Biochemist: The surface this nanobody covers, on a bacterial GIY-YIG domain-containing protein, takes in a strand, a nearby helix, loops and the C-terminal tail.

The target is: MRCFLYILKSLKDQEYYIGIAEDVEKRLKQHNAGKTFSTRSRRPFLLIYEEEHPTREAARKREMFLKSYAGVKEKRKIVNRIKNIGL

The starting nanobody, numbered sequentially rather than by an antibody scheme, is: QVQLQESGGGLVQAGGSLRLSCAASEHIFSPTDLGWFRQAPGKEREFVAAILKSDDIPYYADSVKGRFTISRDNAKRTQYLQMSSLKPEDTAVYYCAAVRRRRSGSPPKNLFYWGQGTQVTVSS

Predicted structure:
Amino acid sequence: MRCFLYILKSLKDQEYYIGIAEDVEKRLKQHNAGKTFSTRSRRPFLLIYEEEHPTREAARKREMFLKSYAGVKEKRKIVNRIKNIGL
Amino acid sequence: QVQLQESGGGLVQAGGSLRLSCAASEHIFSPTDLGWFRQAPGKEREFVAAILKSDDIPYYADSVKGRFTISRDNAKRTQYLQMSSLKPEDTAVYYCAAVRRRRSGSPPKNLFYWGQGTQVTVSS
Repeated sequence: MRCFLYILKSLKDQEYYIGIAEDVEKRLKQHNAGKTFSTRSRRPFLLIYEEEHPTREAARKREMFLKSYAGVKEKRKIVNRIKNIGL
Repeated sequence: QVQLQESGGGLVQAGGSLRLSCAASEHIFSPTDLGWFRQAPGKEREFVAAILKSDDIPYYADSVKGRFTISRDNAKRTQYLQMSSLKPEDTAVYYCAAVRRRRSGSPPKNLFYWGQGTQVTVSS
């Protein structure tokens, strides 16, 4: 089953959140409705990036990489590309 | 090609009010995320207010809560930012924004649209 890695921008604190989901639109709605404890206080979120992976395991590996020290440059590259279009 | 056009900016004394308008050339106001951002000289663009498609509820930056109100009129394809109790710190170029998510492609894409901006200047 395909799975997506996604990045949200918190409009409250201007920081980012990385996650994975099979249905990104549904997951974003849950975040903004306050149904996810870890993100409730940071609402609202704007979806700024998503990429598809063939499996949940592949998406998880990508998520772990982007959250790690080894992935800092790649995460910054993605975020800076989004900032260049005004966000 | 979608275009957003802001209007309603100008010079106002502290404590005054202005209403900004943002008209869209197409049907991008539903189901899209809509918002206002501002940029003061020498500063980064910052979030002001938004209505998100996920819950259709207005959200505000802490610095403007209680003073600004965002709304929309789908029939006129226009969103509004009513600004009250204006302060010199609100002086900035205000930008209307919309985010339209294209789901039919692979990978899905977000399409970001910005207006050209309208100057708001609040004098003391």

Structural biologist: Every structure and binding outcome here is a prediction from a modeled interface, not a measurement. Each step is compared with the best design so far, the parent sequence.

Biochemist: What does p.Tyr59Trp do in CDR2?

Structural biologist: It is predicted to strengthen binding greatly and is kept. Tyrosine hydrogen-bonds to the backbone of target Asn32 and rests on Pro44. Tryptophan gives up that bond but covers target Arg43 and Pro44, which may suit its broader ring.

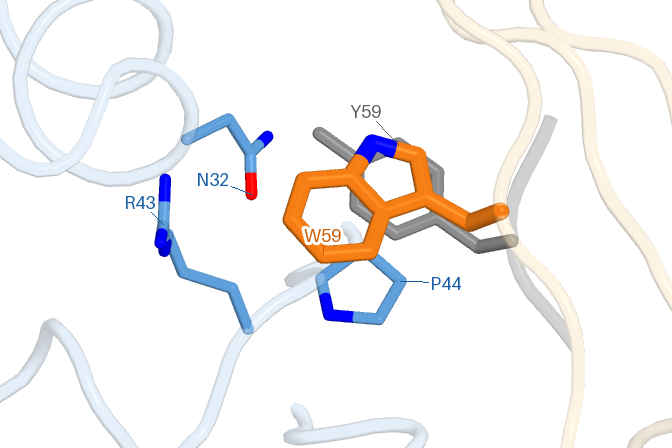
Substitution p.Tyr59Trp, old side chain gray and new orange, with target Asn32, Arg43 and Pro44 in blue. Throughout, dashed lines are the polar contacts of just the one model drawn; some don't hold up in repeat predictions, and the text doesn't count them.

Biochemist: And p.Lys109Gln with p.Asn110Thr, in CDR3?

Structural biologist: The calculation disfavors the pair, so it is dropped. Neither residue at 109 makes a lasting contact. Asn110 hydrogen-bonds to the backbone of target Leu47, which threonine only grazes, possibly explaining the loss.

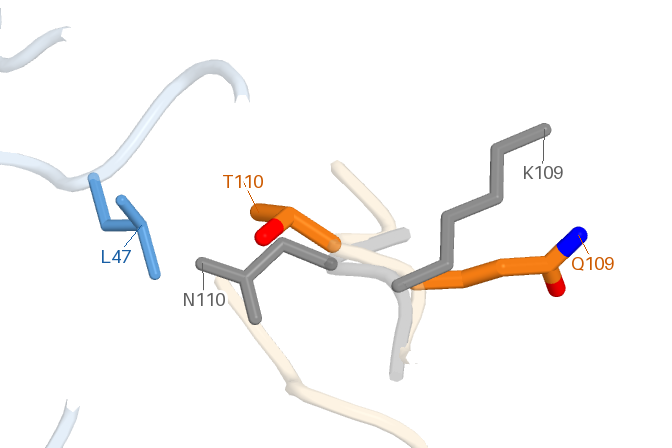
Substitutions p.Asn110Thr and p.Lys109Gln with target Leu47.

Biochemist: What about p.Asp33Ser in CDR1 with p.Pro107Ile in CDR3?

Structural biologist: That is computed to be unfavorable. Position 33 loses a faint contact with target Leu46, and 107 with target Phe4 and Glu52. Binder Arg103 also loses its salt bridge to target Glu25.

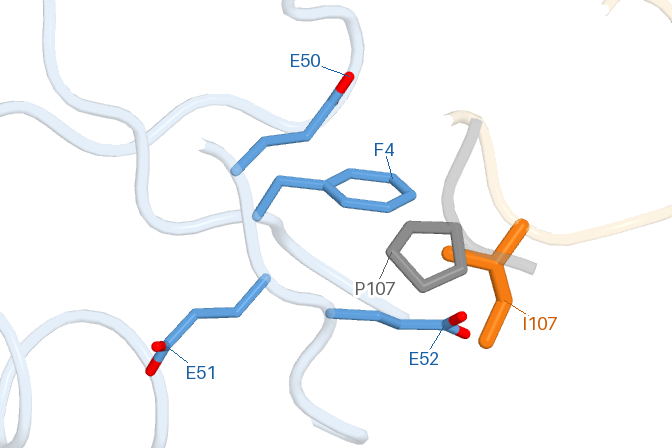
Substitution p.Pro107Ile with target Phe4, Glu50, Glu51 and Glu52.

Biochemist: Suppose p.Ser54Val, p.Pro107Ile, p.Pro108Ser and p.Asn110Thr come together?

Structural biologist: They are favored by the calculation and enter the parent sequence. The pose shifts. Val54 in CDR2 adds target Leu28 to its Lys29 contact, and Ile107 settles against target Tyr49. Ser108, having the amide hydrogen proline lacks, pairs backbone to backbone with target Glu50. Thr110 does likewise with target Ile48 while keeping the Leu47 bond. Strand pairing may explain why two previously rejected substitutions now fit, though no single one can be credited.

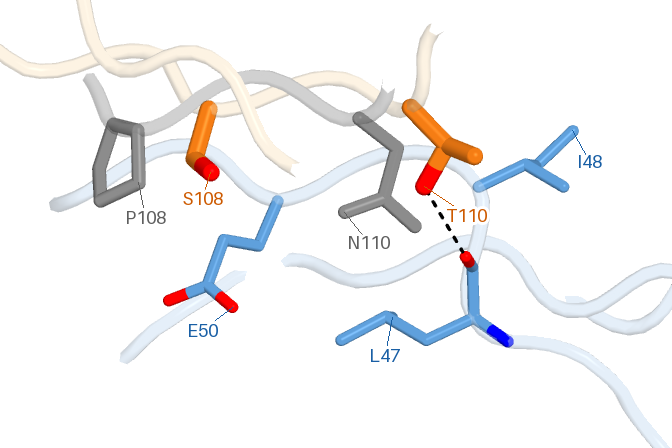
Substitutions p.Asn110Thr and p.Pro108Ser, the old binder overlaid on the new pose, with target Leu47, Ile48 and Glu50.

Biochemist: How do p.Ala50Leu and p.Trp59Pro fare in CDR2?

Structural biologist: They are predicted to weaken binding. Leu50 meets target Leu11 more fully than alanine, but Pro59 keeps only target Pro44, and binder Asp33 and Val99 slip off target Leu46.

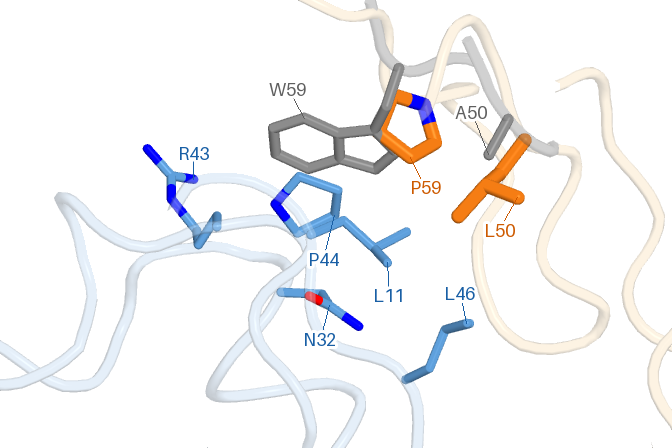
Substitutions p.Trp59Pro and p.Ala50Leu with target Leu11, Arg43, Pro44 and Leu46.

Biochemist: And p.Asp33Asn, p.Trp59Leu, p.Arg103Glu and p.Thr110Ser?

Structural biologist: This step is strongly disfavored by the calculation. No reliable pose emerges, so the new contacts are unknown. Arg103 in CDR3 forms a salt bridge with target Glu52, and reversing its charge could cause repulsion.

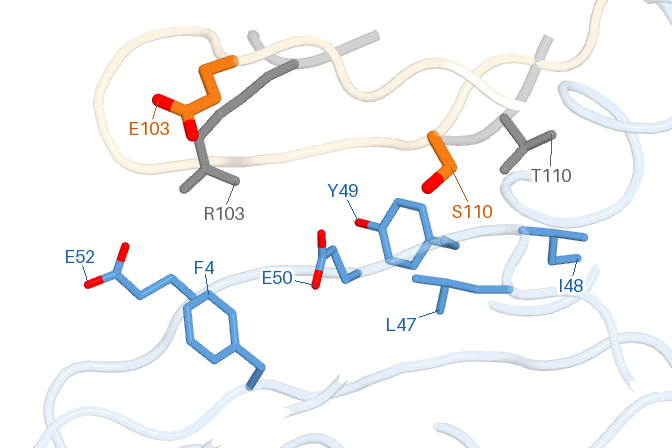
Substitutions p.Thr110Ser and p.Arg103Glu with target Leu47, Ile48, Glu50 and Glu52.

Biochemist: What of the reversion p.Trp59Tyr?

Structural biologist: Predicted binding is essentially unchanged, and tryptophan stays. Tyrosine holds target Pro44 but loses Arg43, so tryptophan's earlier advantage seems to depend on the pose or surrounding sequence.

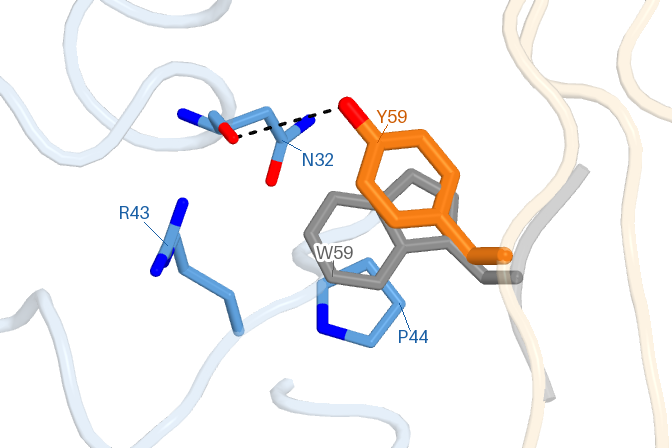
Substitution p.Trp59Tyr with target Asn32, Arg43 and Pro44.

Biochemist: How about p.Asp33Asn with p.Leu111Ile?

Structural biologist: The pair is computed to be favorable and carries forward. Asn33 loses aspartate's contact with target Leu46, while Ile111 in CDR3 lies against target Ile85 as leucine does. These contacts do not explain the gain.

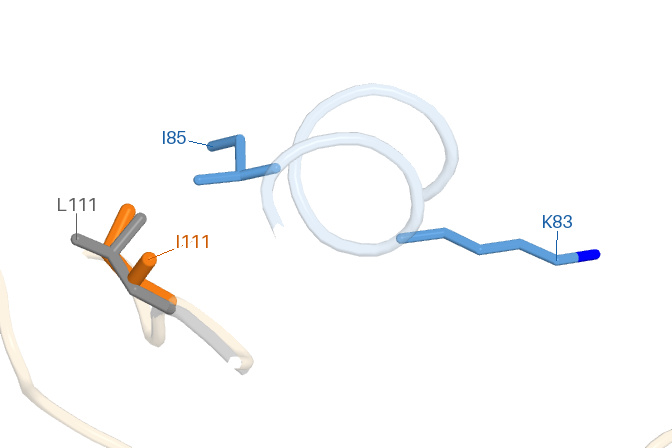
Substitution p.Leu111Ile with target Lys83 and Ile85.

Biochemist: And p.Trp59Thr with p.Ile107Lys?

Structural biologist: Binding is predicted to weaken sharply. Thr59 retains target Pro44 but loses Asn32 and Arg43. Lys107 keeps target Tyr49 and adds Glu51, yet brings positive charge near target Arg81. Lost packing and repulsion may both contribute.

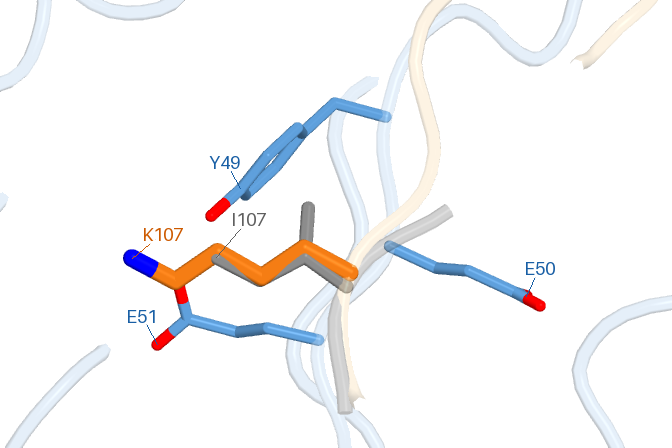
Substitution p.Ile107Lys with target Tyr49, Glu50 and Glu51.

Biochemist: What does p.Phe112Tyr do in CDR3?

Structural biologist: It is disfavored by the calculation. The ring still meets target Leu46 and Ile82, adding Asn84 and backbone bonds with Lys83 and Ile85. That leaves the loss unexplained, though a hydroxyl may be costly in this nonpolar patch.

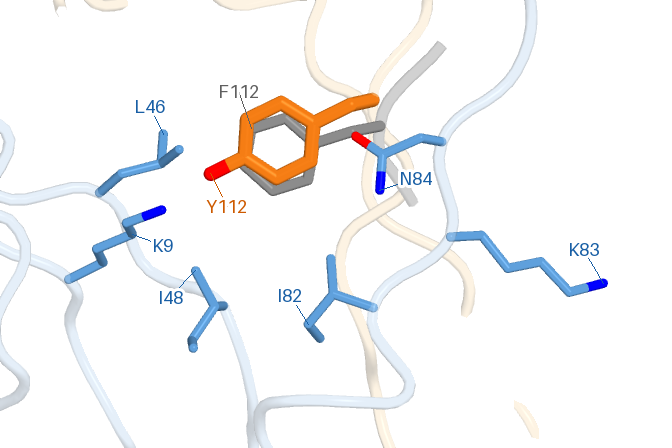
Substitution p.Phe112Tyr with target Leu46, Ile82, Lys83 and Asn84.

Biochemist: What about p.Val99Ala with p.Lys109Gln?

Structural biologist: Together these CDR3 substitutions are predicted to strengthen binding, and both are kept. Position 99 only brushes target Leu46 either way. Gln109 retains target Tyr49, adds Ile82 and removes a positive charge near Arg81. That plausibly relieves repulsion absent from the earlier pose, where 109 has no stable contact.

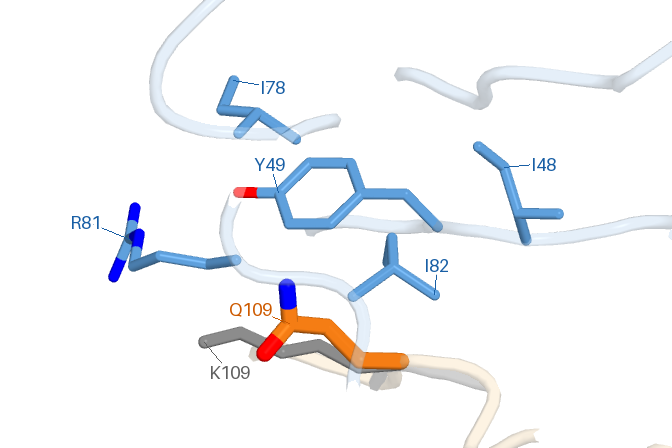
Substitution p.Lys109Gln with target Tyr49, Arg81 and Ile82.

Biochemist: And p.Val54Ala, p.Thr110Val, p.Ile111Leu and p.Tyr113Gly?

Structural biologist: The set is computed to be highly unfavorable. Ala54 loses target Leu28 and scarcely reaches Lys29. Val110 keeps target Ile48 but, lacking a hydroxyl, drops the Leu47 bond. Positions 111 and 113 both release target Ile85. The blame cannot be apportioned.

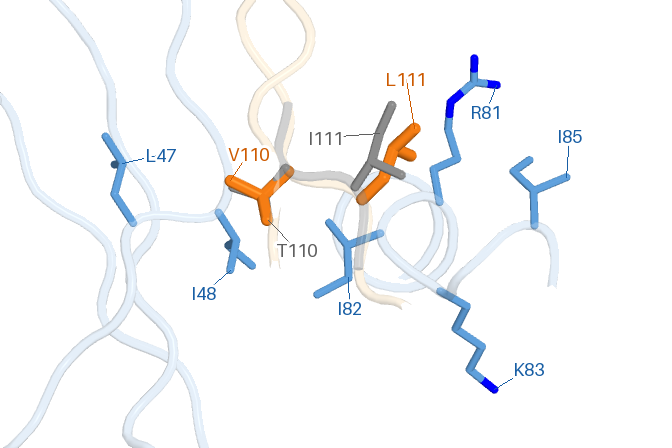
Substitutions p.Thr110Val and p.Ile111Leu with target Leu47, Ile48 and Ile85.

Biochemist: What happens with p.Leu52Gly in CDR2?

Structural biologist: It is predicted to weaken binding greatly. Leucine only skims target Leu11, Asn32, Pro44 and Phe45, but glycine loses all of these, and binder Val54 leaves target Leu28. Leucine may fill space or steady the loop.

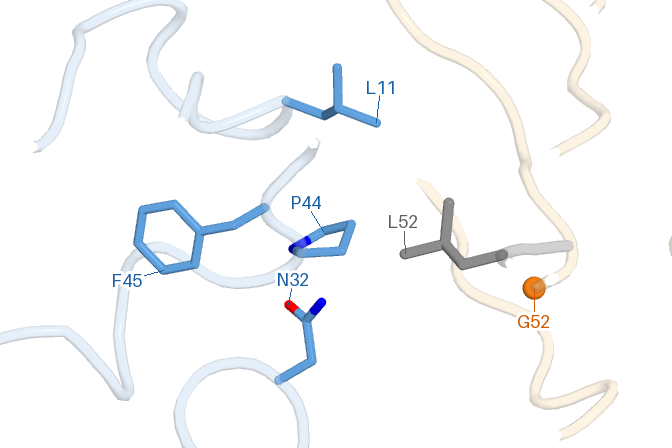
Substitution p.Leu52Gly with target Leu11, Asn32, Pro44 and Phe45.

Biochemist: How do p.Arg101Gln, p.Arg103Tyr, p.Ser108Asn and p.Phe112Ile fare?

Structural biologist: The calculation disfavors them. Both arginines' salt bridges to target Glu50 vanish, and Ile112 keeps its backbone bonds and target Ile82 but loses Leu46, Ile48 and Asn84. An added hydrogen bond from Asn108 to target Glu50 apparently cannot compensate.

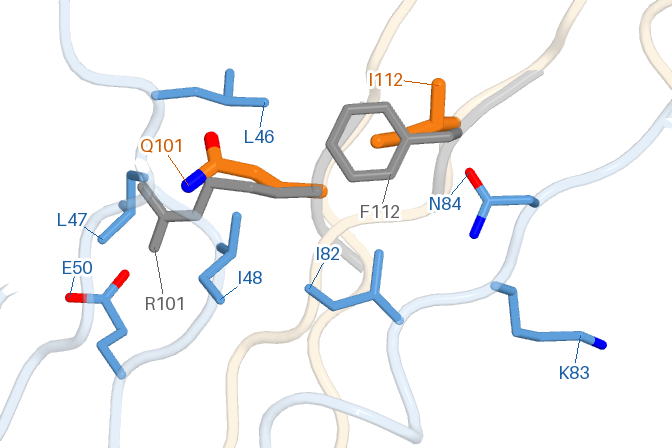
Substitutions p.Phe112Ile and p.Arg101Gln with target Leu46, Ile48, Glu50 and Ile82.

Biochemist: And p.Tyr113Lys, at the end of CDR3?

Structural biologist: That is computed to be very unfavorable. Lysine still contacts target Ile85, but binder Phe112 loses target Asn84 and its backbone bond with Ile85. The aromatic ring may help position the target's tail.

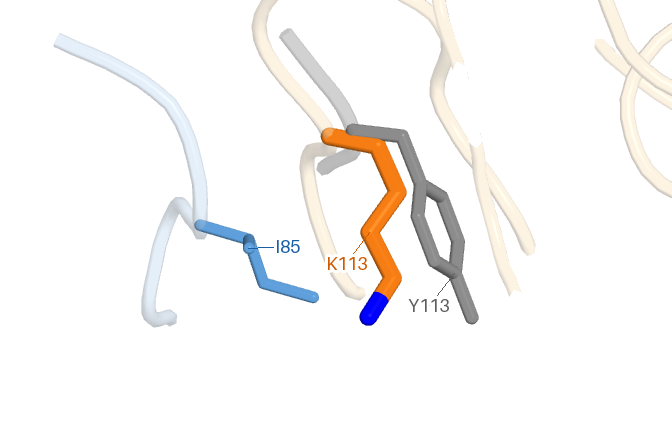
Substitution p.Tyr113Lys with target Ile85.

Biochemist: What about p.Ser106Ala with p.Thr110Ala?

Structural biologist: The computed effect is about neutral, so the parent sequence stands. Backbone bonds from 106 to target Glu52 and from 110 to target Ile48 persist. Threonine's bond to target Leu47 disappears, suggesting it is dispensable here.

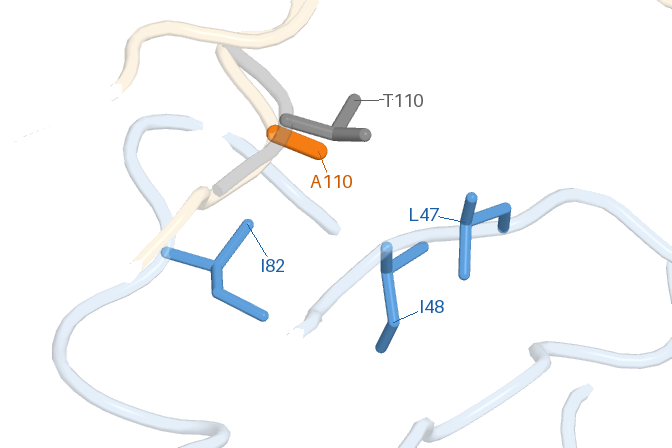
Substitution p.Thr110Ala with target Leu47, Ile48 and Ile82.

Biochemist: And p.Ser106Gly with p.Phe112Asp?

Structural biologist: They are heavily disfavored by the calculation. Gly106 still pairs with target Glu52, but Asp112 abandons phenylalanine's packing and backbone bonds, merely grazing target Gly86. A carboxylate probably suits that hydrophobic patch poorly, although glycine's flexibility could contribute.

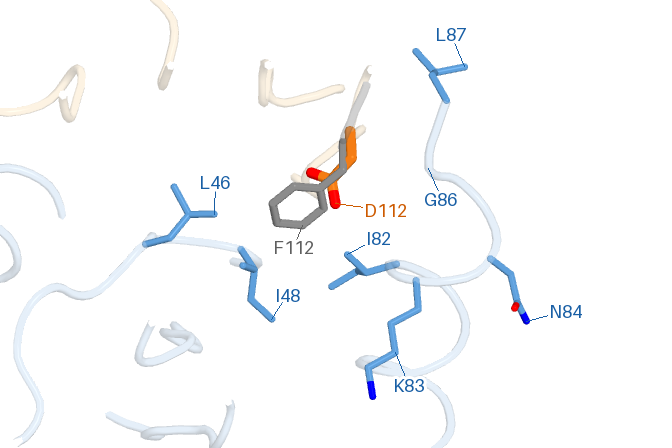
Substitution p.Phe112Asp with target Leu46, Ile48, Ile82 and Gly86.

Biochemist: Which design comes out best overall?

Structural biologist: The one carrying p.Asp33Asn, p.Ser54Val, p.Tyr59Trp, p.Val99Ala, p.Pro107Ile, p.Pro108Ser, p.Lys109Gln, p.Asn110Thr and p.Leu111Ile. It is predicted to bind far better than the start, with a confidently modeled interface.

Its sequence is: QVQLQESGGGLVQAGGSLRLSCAASEHIFSPTNLGWFRQAPGKEREFVAAILKVDDIPWYADSVKGRFTISRDNAKRTQYLQMSSLKPEDTAVYYCAAARRRRSGSISQTIFYWGQGTQVTVSS

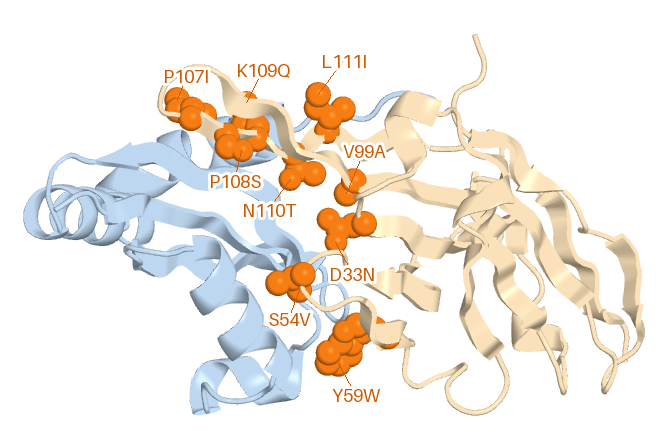
The final complex, target pale blue and binder pale orange, with side chains that differ from the start as orange spheres.

Biochemist: So what does this target want from a binder?

Structural biologist: The predictions favor a CDR3 whose backbone at 106, 108 and 110 pairs with target Glu52, Glu50 and Ile48, with small side chains sufficing. Alongside, they favor isoleucine at 107 and neutral glutamine at 109 against target Tyr49, and arginines at 101 and 103 near target Glu50. Phenylalanine at 112 suits target Leu46, Ile48 and Ile82, while binder Ile111, Tyr113 and framework Trp114 hold the tail. In CDR2, they favor leucine at 52, valine at 54 and an aromatic ring at 59 over target Pro44.

They argue against positive charge near target Arg81, polar groups at 112, lysine at 113 and glycine at 52. Preferences at 52, 59, 112 and 113 rest partly on single substitutions; the others are inferred from combinations and contacts.